# Side-chain changes in a minibinder against a ribonuclease P protein

The starting design is a helical minibinder of 66 residues that lays its second and third helices against the ribonuclease P protein component from Desulfobotulus. All structures and binding effects here are computed, so they are plausible estimates and not measurements.

Target sequence: MQGFFTKGDRLRKRGAFVKLSKTGTKVHSRYFLALFSGNAFSRPRVGITASRKVGNAVKRNRIKRLVREYFRTCGKMQVTGCLDIHVIAKREVVDQTSDRIFSSLQDLFEKIERRSGDLSA

Starting design: MSPMDRLAERIIGMLEEAASQGSEEGFNRAVSMIEQANFSERRMEEVVEALTDAMIEFYEVRAAMQ

In silico complex, binder last:
Amino acid sequence: MQGFFTKGDRLRKRGAFVKLSKTGTKVHSRYFLALFSGNAFSRPRVGITASRKVGNAVKRNRIKRLVREYFRTCGKMQVTGCLDIHVIAKREVVDQTSDRIFSSLQDLFEKIERRSGDLSA
Amino acid sequence: MSPMDRLAERIIGMLEEAASQGSEEGFNRAVSMIEQANFSERRMEEVVEALTDAMIEFYEVRAAMQ
């Protein structure tokens, strides 16, 4: 990977996920759970987890790639706040088409935006 | 087995129990122990996988309680 990405960077990312699991706001779609909270950065950030119960490494890596692709092309424009977002794949996602996965992610990110607005209301 | 392995196993058991019971207190306690443990990258990956599985079950169980 990049020469400037260190092991410490990975632990901090997992530490952020652990913190979100306790204090984050939770939303669901058909294939995903998401945890999110505000961050101190100037941009939204996303992490993706798919446990071994979702499938083998090839299937899990496909899901992670699709989630990152969705975030890059659509998802980060759906959210207006500076949020840390962690996306967790449910078992039902395996072997689904990319169109169905993207539809579930669209729903998920709409709920993230809606719930992040409710914190002000 | 090492003390860190014992701690990781204890935390995983706590997560599994909290998830099956829908116990928010038990879940939060397990998560707090993860935050304080300073696990290596490998152990943190194992614990986070258990946390991921537990979280899905936890919220499914709690939804069924409502």
């Amino acid at each position: 990977m990049q020469g400037f990405f260190t092991k410490g960077d990975r632990l901090r990312k997992r530490g952020a996920f652990v913190k979100l699991s306790k204090t984050g706001t939770k939303v669901h779609s058909r294939y995903f759970l998401a945890l999110f909270s505000g961050n101190a950065f100037s941009r939204p950030r996303v992490g993706i987890t798919a446990s071994r119960k979702v499938g083998n490494a090839v299937k899990r890596n496909r899901i992670k790639r699709l989630v990152r692709e969705y975030f890059r092309t659509c998802g980060k424009m759906q959210v207006t706040g500076c949020l840390d977002i962690h996306v967790i794949a449910k078992r039902e996602v395996v072997d689904q088409t990319s169109d169905r996965i993207f539809s579930s992610l669209q729903d998920l990110f709409e709920k993230i935006e809606r719930r992040s607005g409710d914190l002000s209301a | 087995m090492s003390p860190m392995d014992r701690l990781a196993e204890r935390i995983i058991g706590m997560l599994e129990e909290a998830a099956s019971q829908g116990s928010e207190e038990g879940f939060n306690r397990a998560v707090s122990m993860i935050e304080q443990a300073n696990f290596s990258e490998r152990r943190m990956e194992e614990v986070v996988e258990a946390l991921t599985d537990a979280m899905i079950e936890f919220y499914e169980v709690r939804a069924a309680m409502q």

On helix 2, V31, I34 and E35 gather around the target's V18 and K22. Helix 3 sets V48, L51 and M55 against target F17, while E41, E45, E49 and D53 meet the target's basic R10, R14, R52 and K53. Farther along, T52, I56 and Y59 lie on the target's strands. Each design is compared with the baseline, the best design up to that point.

1. F27L with V48I leaves predicted affinity about the same. F27 only grazes target S21, so leucine gives up little there. The larger I48 keeps target F17 but loses R14, and the binder's M55 slips off target F17 and I88. The extra methyl group brings no evident benefit in this pair, and neither change is kept.

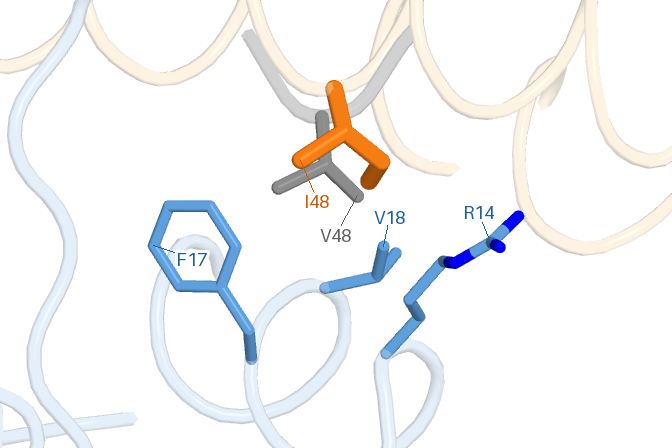
V48I beside target R14, F17 and V18, with the old side chain gray, the new one orange and target residues blue. Each close-up shows one of several predicted models, with close polar atoms joined by dashes; the text follows the consensus of the predictions, so the two can differ.

2. With E49D and L51H, predicted affinity falls. In the baseline, E49 forms a salt bridge and a backbone hydrogen bond with target R52, and L51 nestles among target F17, V18 and S21. The variant cannot be placed reliably. A shorter acid or a polar ring in a largely nonpolar site could each be responsible.

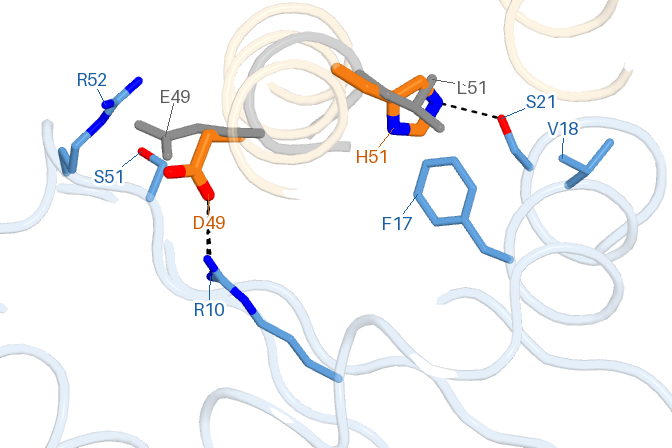
E49D and L51H with target F17, V18, S21, S51 and R52.

3. F39R and Y59P together make predicted affinity fall sharply, and the binding position becomes uncertain. F39, in a loop, only brushes target L11, whereas Y59 rests on target K26 and hydrogen-bonds to it. Proline cannot make that bond and probably distorts helix 3, although an arginine facing this basic surface may also hurt.

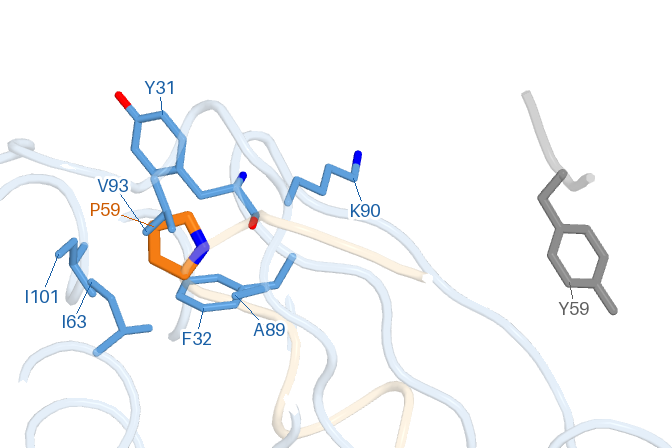
Y59P, with the variant laid onto the earlier design's pose, shown with target Y31, F32, A89 and K90.

4. V31Q has little effect on predicted affinity. Valine touches target V18 and K22, while glutamine keeps K22 and hydrogen-bonds to target S21. Elsewhere, Y59 gains target H28, but E35 leaves target V18 and L51 leaves target S21. Gains and losses appear to cancel, and the baseline stands.

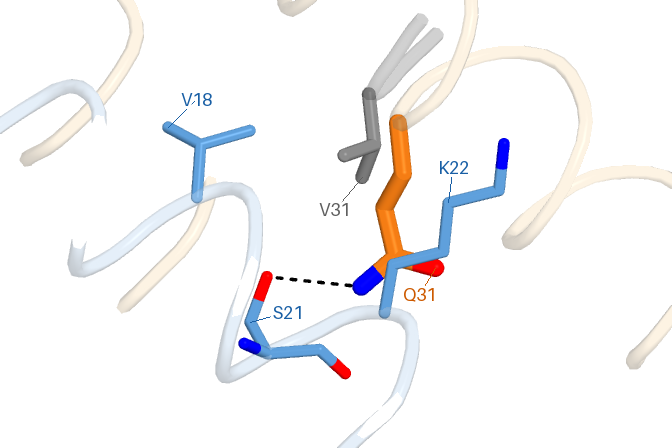
V31Q beside target V18, S21 and K22.

5. After E41D and E45N, predicted affinity holds roughly steady. The two glutamates, early in helix 3, form salt bridges with target R10 and R14 respectively. D41 has no lasting contact, and N45 hydrogen-bonds to R14. These bridges therefore seem to contribute little, but the changes offer no gain and are dropped.

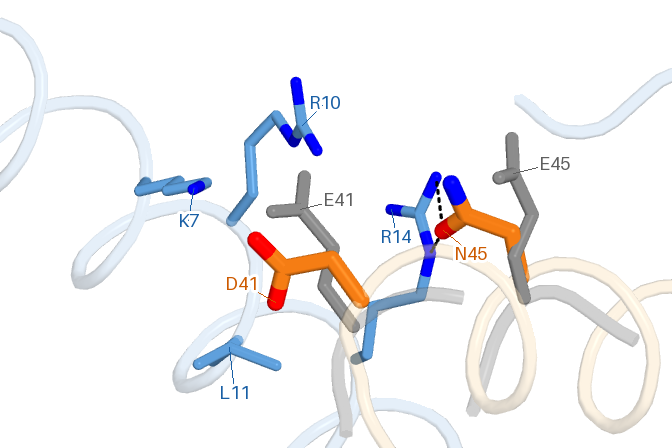
E41D and E45N near target K7, R10, L11 and R14.

6. V31I and Y59I come together, and predicted affinity rises. I31 keeps target V18 and K22 and adds S21. I59 trades tyrosine's hydrogen bond for packing across target K26, H28 and L33, while M55 shifts from target F17 and I88 toward K26. Broader packing at either site may explain the gain, and both changes enter the baseline.

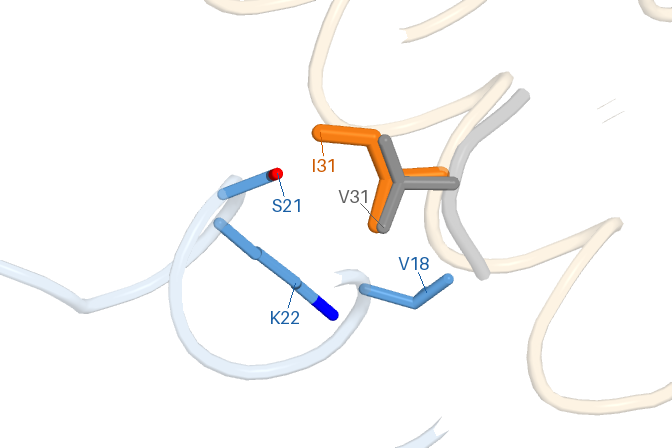
V31I beside target V18, S21 and K22.

7. With M55L, predicted affinity rises. In the middle of helix 3, methionine touches target S21, K26, L33 and L35, whereas leucine touches F17, S21 and L35. The contact is no broader, so the benefit may come from leucine's lower flexibility and good fit to a helix. L55 is carried forward.

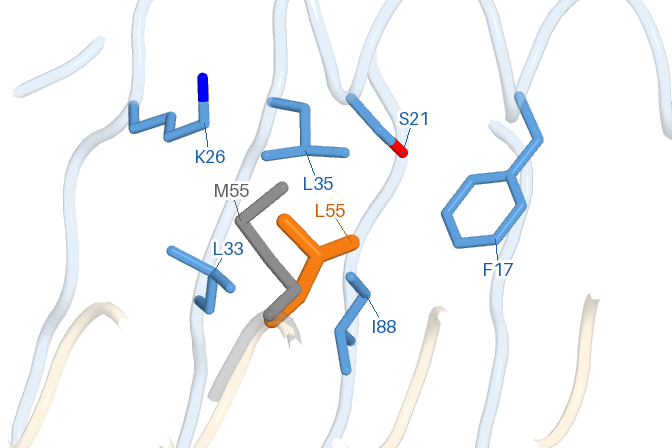
M55L among target F17, S21, K26, L33 and L35.

8. E45D leaves predicted affinity essentially level. In this baseline E45 makes only glancing contact with target R14, and aspartate forms a salt bridge there. As in design 5, the ion pair seems worth little, perhaps because water competes for both charges. E45 stays.

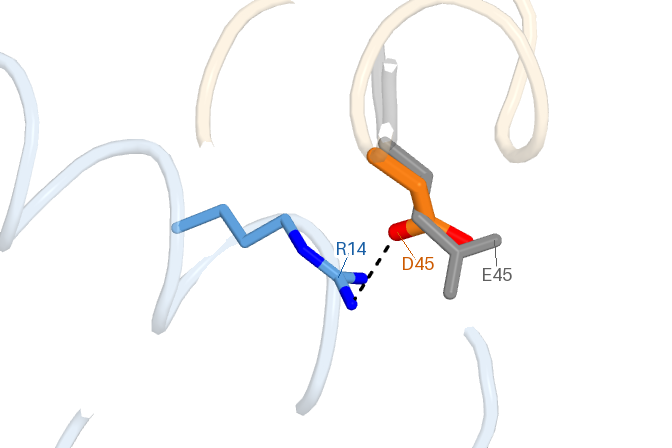
E45D beside target R14.

9. I59L causes predicted affinity to fall. Leucine still meets target K26 and L33 but misses H28. Since the two side chains are equal in size, the result suggests that isoleucine's branch near the backbone better fits this strand surface.

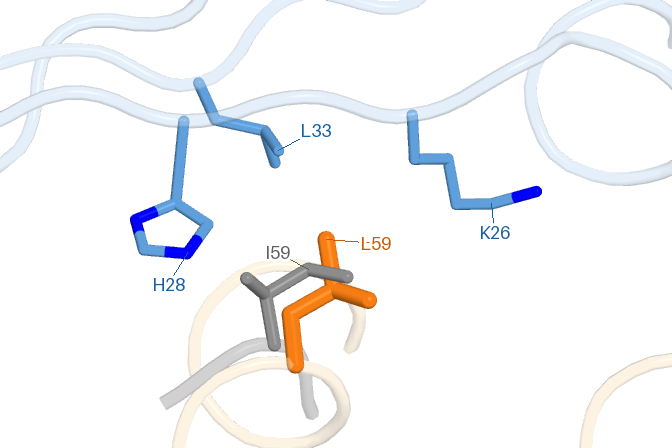
I59L against target K26, H28 and L33.

10. When I34S is paired with E35Y, predicted affinity falls steeply. In the baseline, I34 covers target V18 and E35 pairs with target K22. The variant has no dependable placement, but it removes both a nonpolar side chain and a charge from helix 2, and either loss could matter.

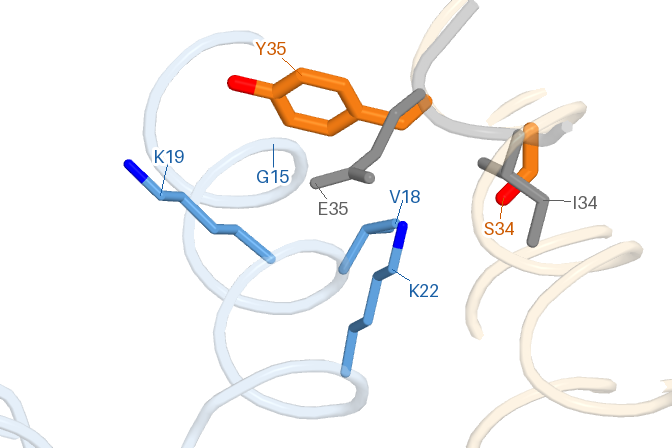
I34S and E35Y near target V18, K19 and K22.

11. I56M brings a large fall in predicted affinity. Isoleucine lies against target I88 and K90, and methionine keeps both while adding L33. The contacts alone do not explain the result. Possibly the site needs a compact, branched side chain more than a long, flexible one.

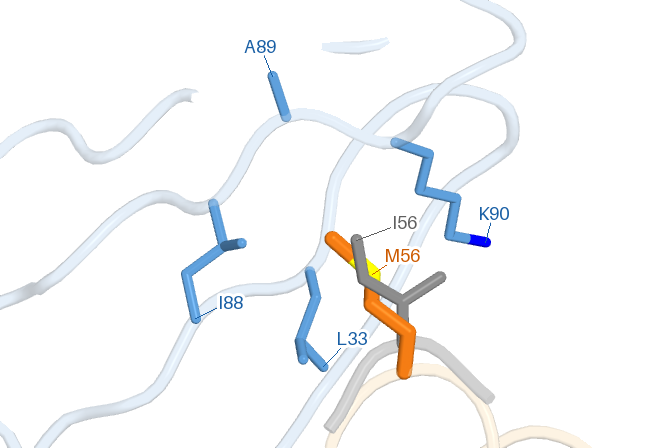
I56M with target L33, I88, A89 and K90.

12. For E41N with E49L, predicted affinity falls. N41 gives up target K7 and the salt bridge to R10 for a hydrogen bond to R14. L49 leans on target R52 but cannot bond to its backbone as glutamate does. Because design 5 tolerates losing the R10 bridge, position 49 is the likelier cause.

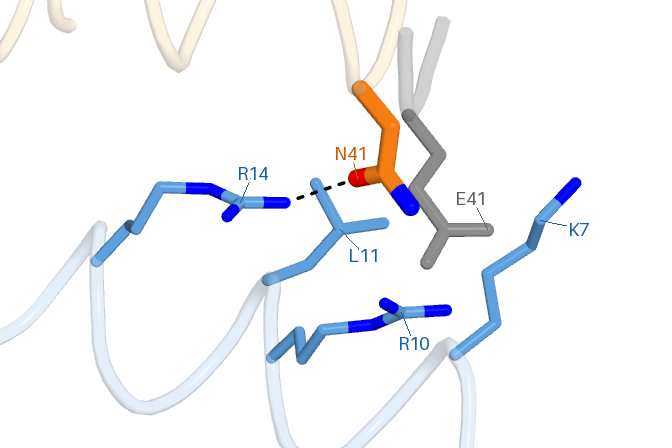
E41N near target K7, R10, L11 and R14.

13. T52W makes predicted affinity fall a long way. Threonine sits against target T49, in the middle of the binding face of helix 3. No reliable arrangement emerges for the variant, and the bulky indole ring probably has too little room between helix and strand.

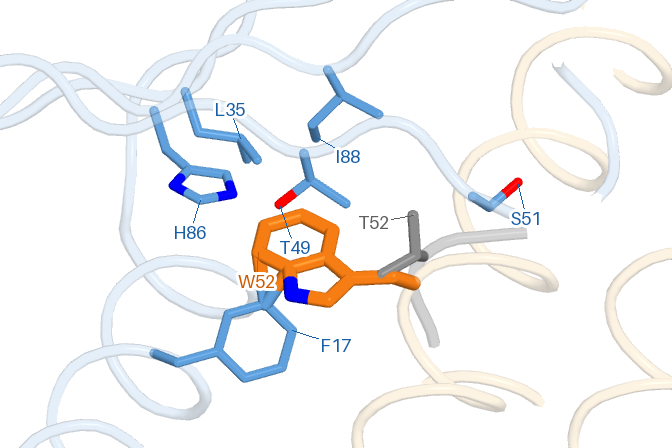
T52W with target F17, L35, T49 and I88.

14. Combining E35W and E49H produces a sharp fall in predicted affinity. W35 lies on target V18 and K19 in place of the salt bridge to K22. H49 hydrogen-bonds to target R52 but no longer to its backbone, and D53 loses target K53. Removing two acids from this basic interface plausibly costs more than the rings return.

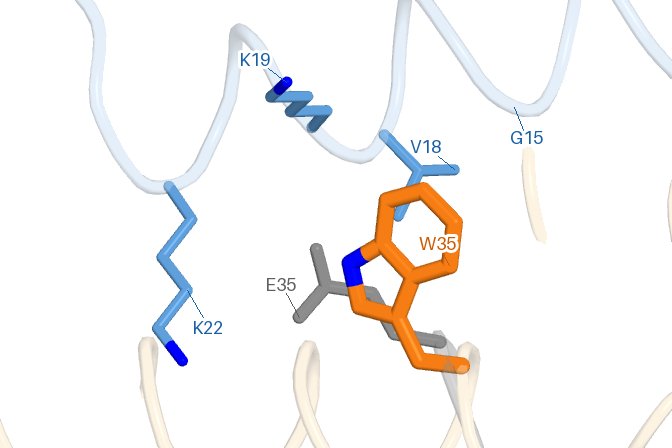
E35W near target V18, K19 and K22.

15. With E60D, predicted affinity hardly moves. E60, late in helix 3, lies close to the like-charged target E92. Aspartate just reaches target K90 but leaves a negative charge in the same neighborhood, which may explain the small effect. The change is not kept.

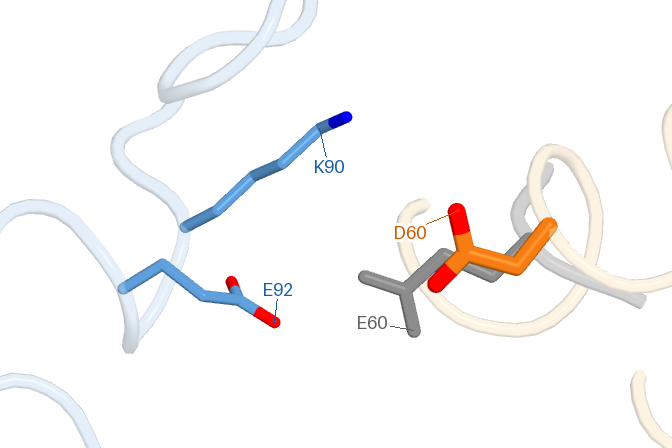
E60D near target K90 and E92.

16. D53E and L55F are made together, and predicted affinity falls heavily. E53 retains the hydrogen bond to target S51 but loses the salt bridge to K53. F55 leaves target F17 for K26 and L33, while I56 loses target K90 and I59 loses target H28. Either larger side chain may be unseating this stretch of helix 3.

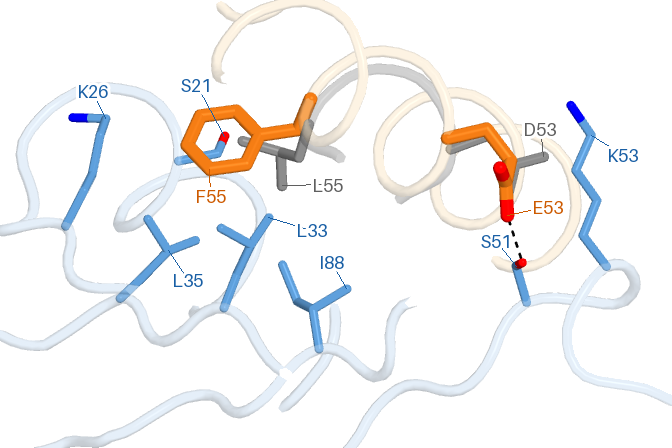
D53E and L55F with target S21, K26, L33, L35, S51 and K53.

17. With F27M and E60S, predicted affinity rises. Neither new residue holds a steady contact, and F27 had only skimmed target S21. N28 loses target K22, and L55 loses target F17 and L35, so added packing does not explain the gain. Relief of repulsion from target E92 is plausible, though M27 may contribute. Both changes join the baseline.

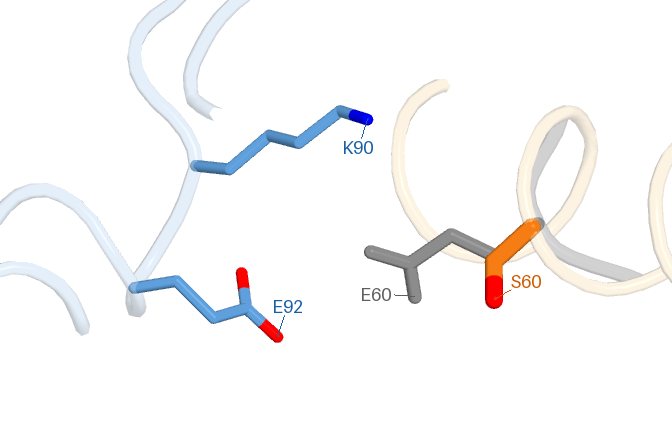
E60S near target K90 and E92.

18. D53E with I59Y gives a steep fall in predicted affinity. Glutamate again loses the salt bridge to target K53, and tyrosine touches target K26 and L33 without H28. L55 regains target F17, evidently without making up the difference. Both changes are suspect, since D53E is never tested alone.

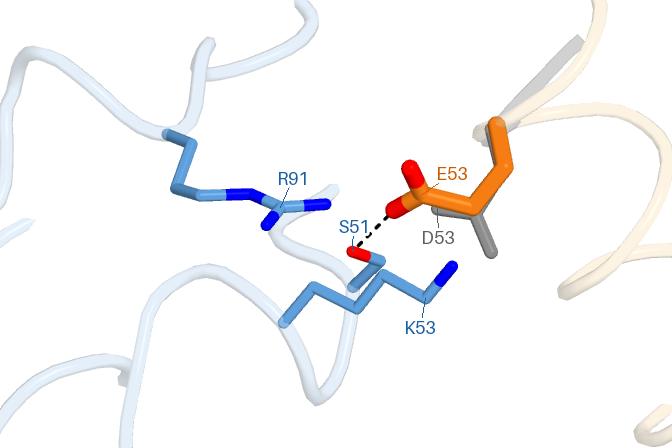
D53E beside target S51, K53 and R91.

19. After I59E, predicted affinity falls. Glutamate keeps target K26 and L33 but misses H28, and forms no salt bridge with the lysine. Elsewhere L55 regains target F17, and E41 loses its bridge to target R14. Nonpolar shape appears to matter more at position 59 than opposite charge.

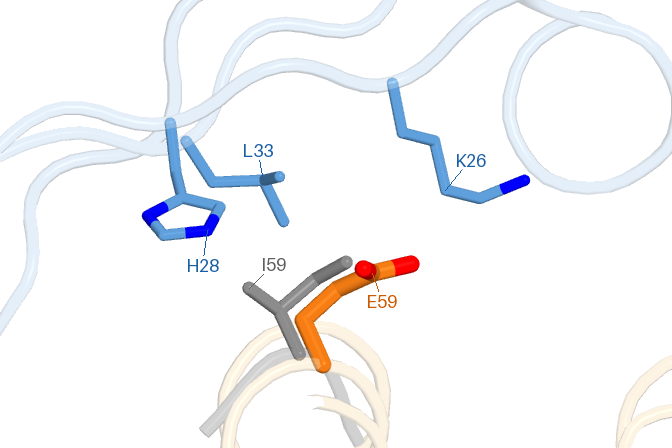
I59E against target K26, H28 and L33.

The best overall is design 17, which carries F27M, V31I, M55L, Y59I and E60S. Its predicted affinity is far above that of the start, and its interface is modelled with confidence.

Final design: MSPMDRLAERIIGMLEEAASQGSEEGMNRAISMIEQANFSERRMEEVVEALTDALIEFISVRAAMQ

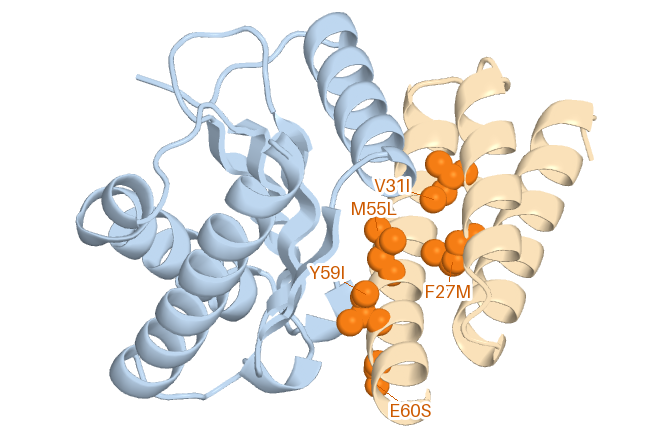
The final complex, with the target pale blue, the binder pale orange and side chains that differ from the start as orange spheres.

Against this target, the predictions favor compact nonpolar side chains flanked by acids. The binder's I31, I34, V48 and L51 cover the target helix around F17 and V18, and leucine is preferred to methionine at 55. Over the target's strands, they favor a small residue such as threonine at binder position 52 and isoleucine at 56 and 59, the latter spanning target K26, H28 and L33.

The acids that seem most worth keeping, judging from paired changes, are E35 for target K22, E49 for target R52, and D53 for target S51 and K53. Binder positions 41 and 45 are more forgiving, and a neutral residue appears preferable at 60, near target E92. The predictions discourage bulky rings at 52 and probably 55, methionine at 56, proline within helix 3, and polar replacements in the nonpolar strip.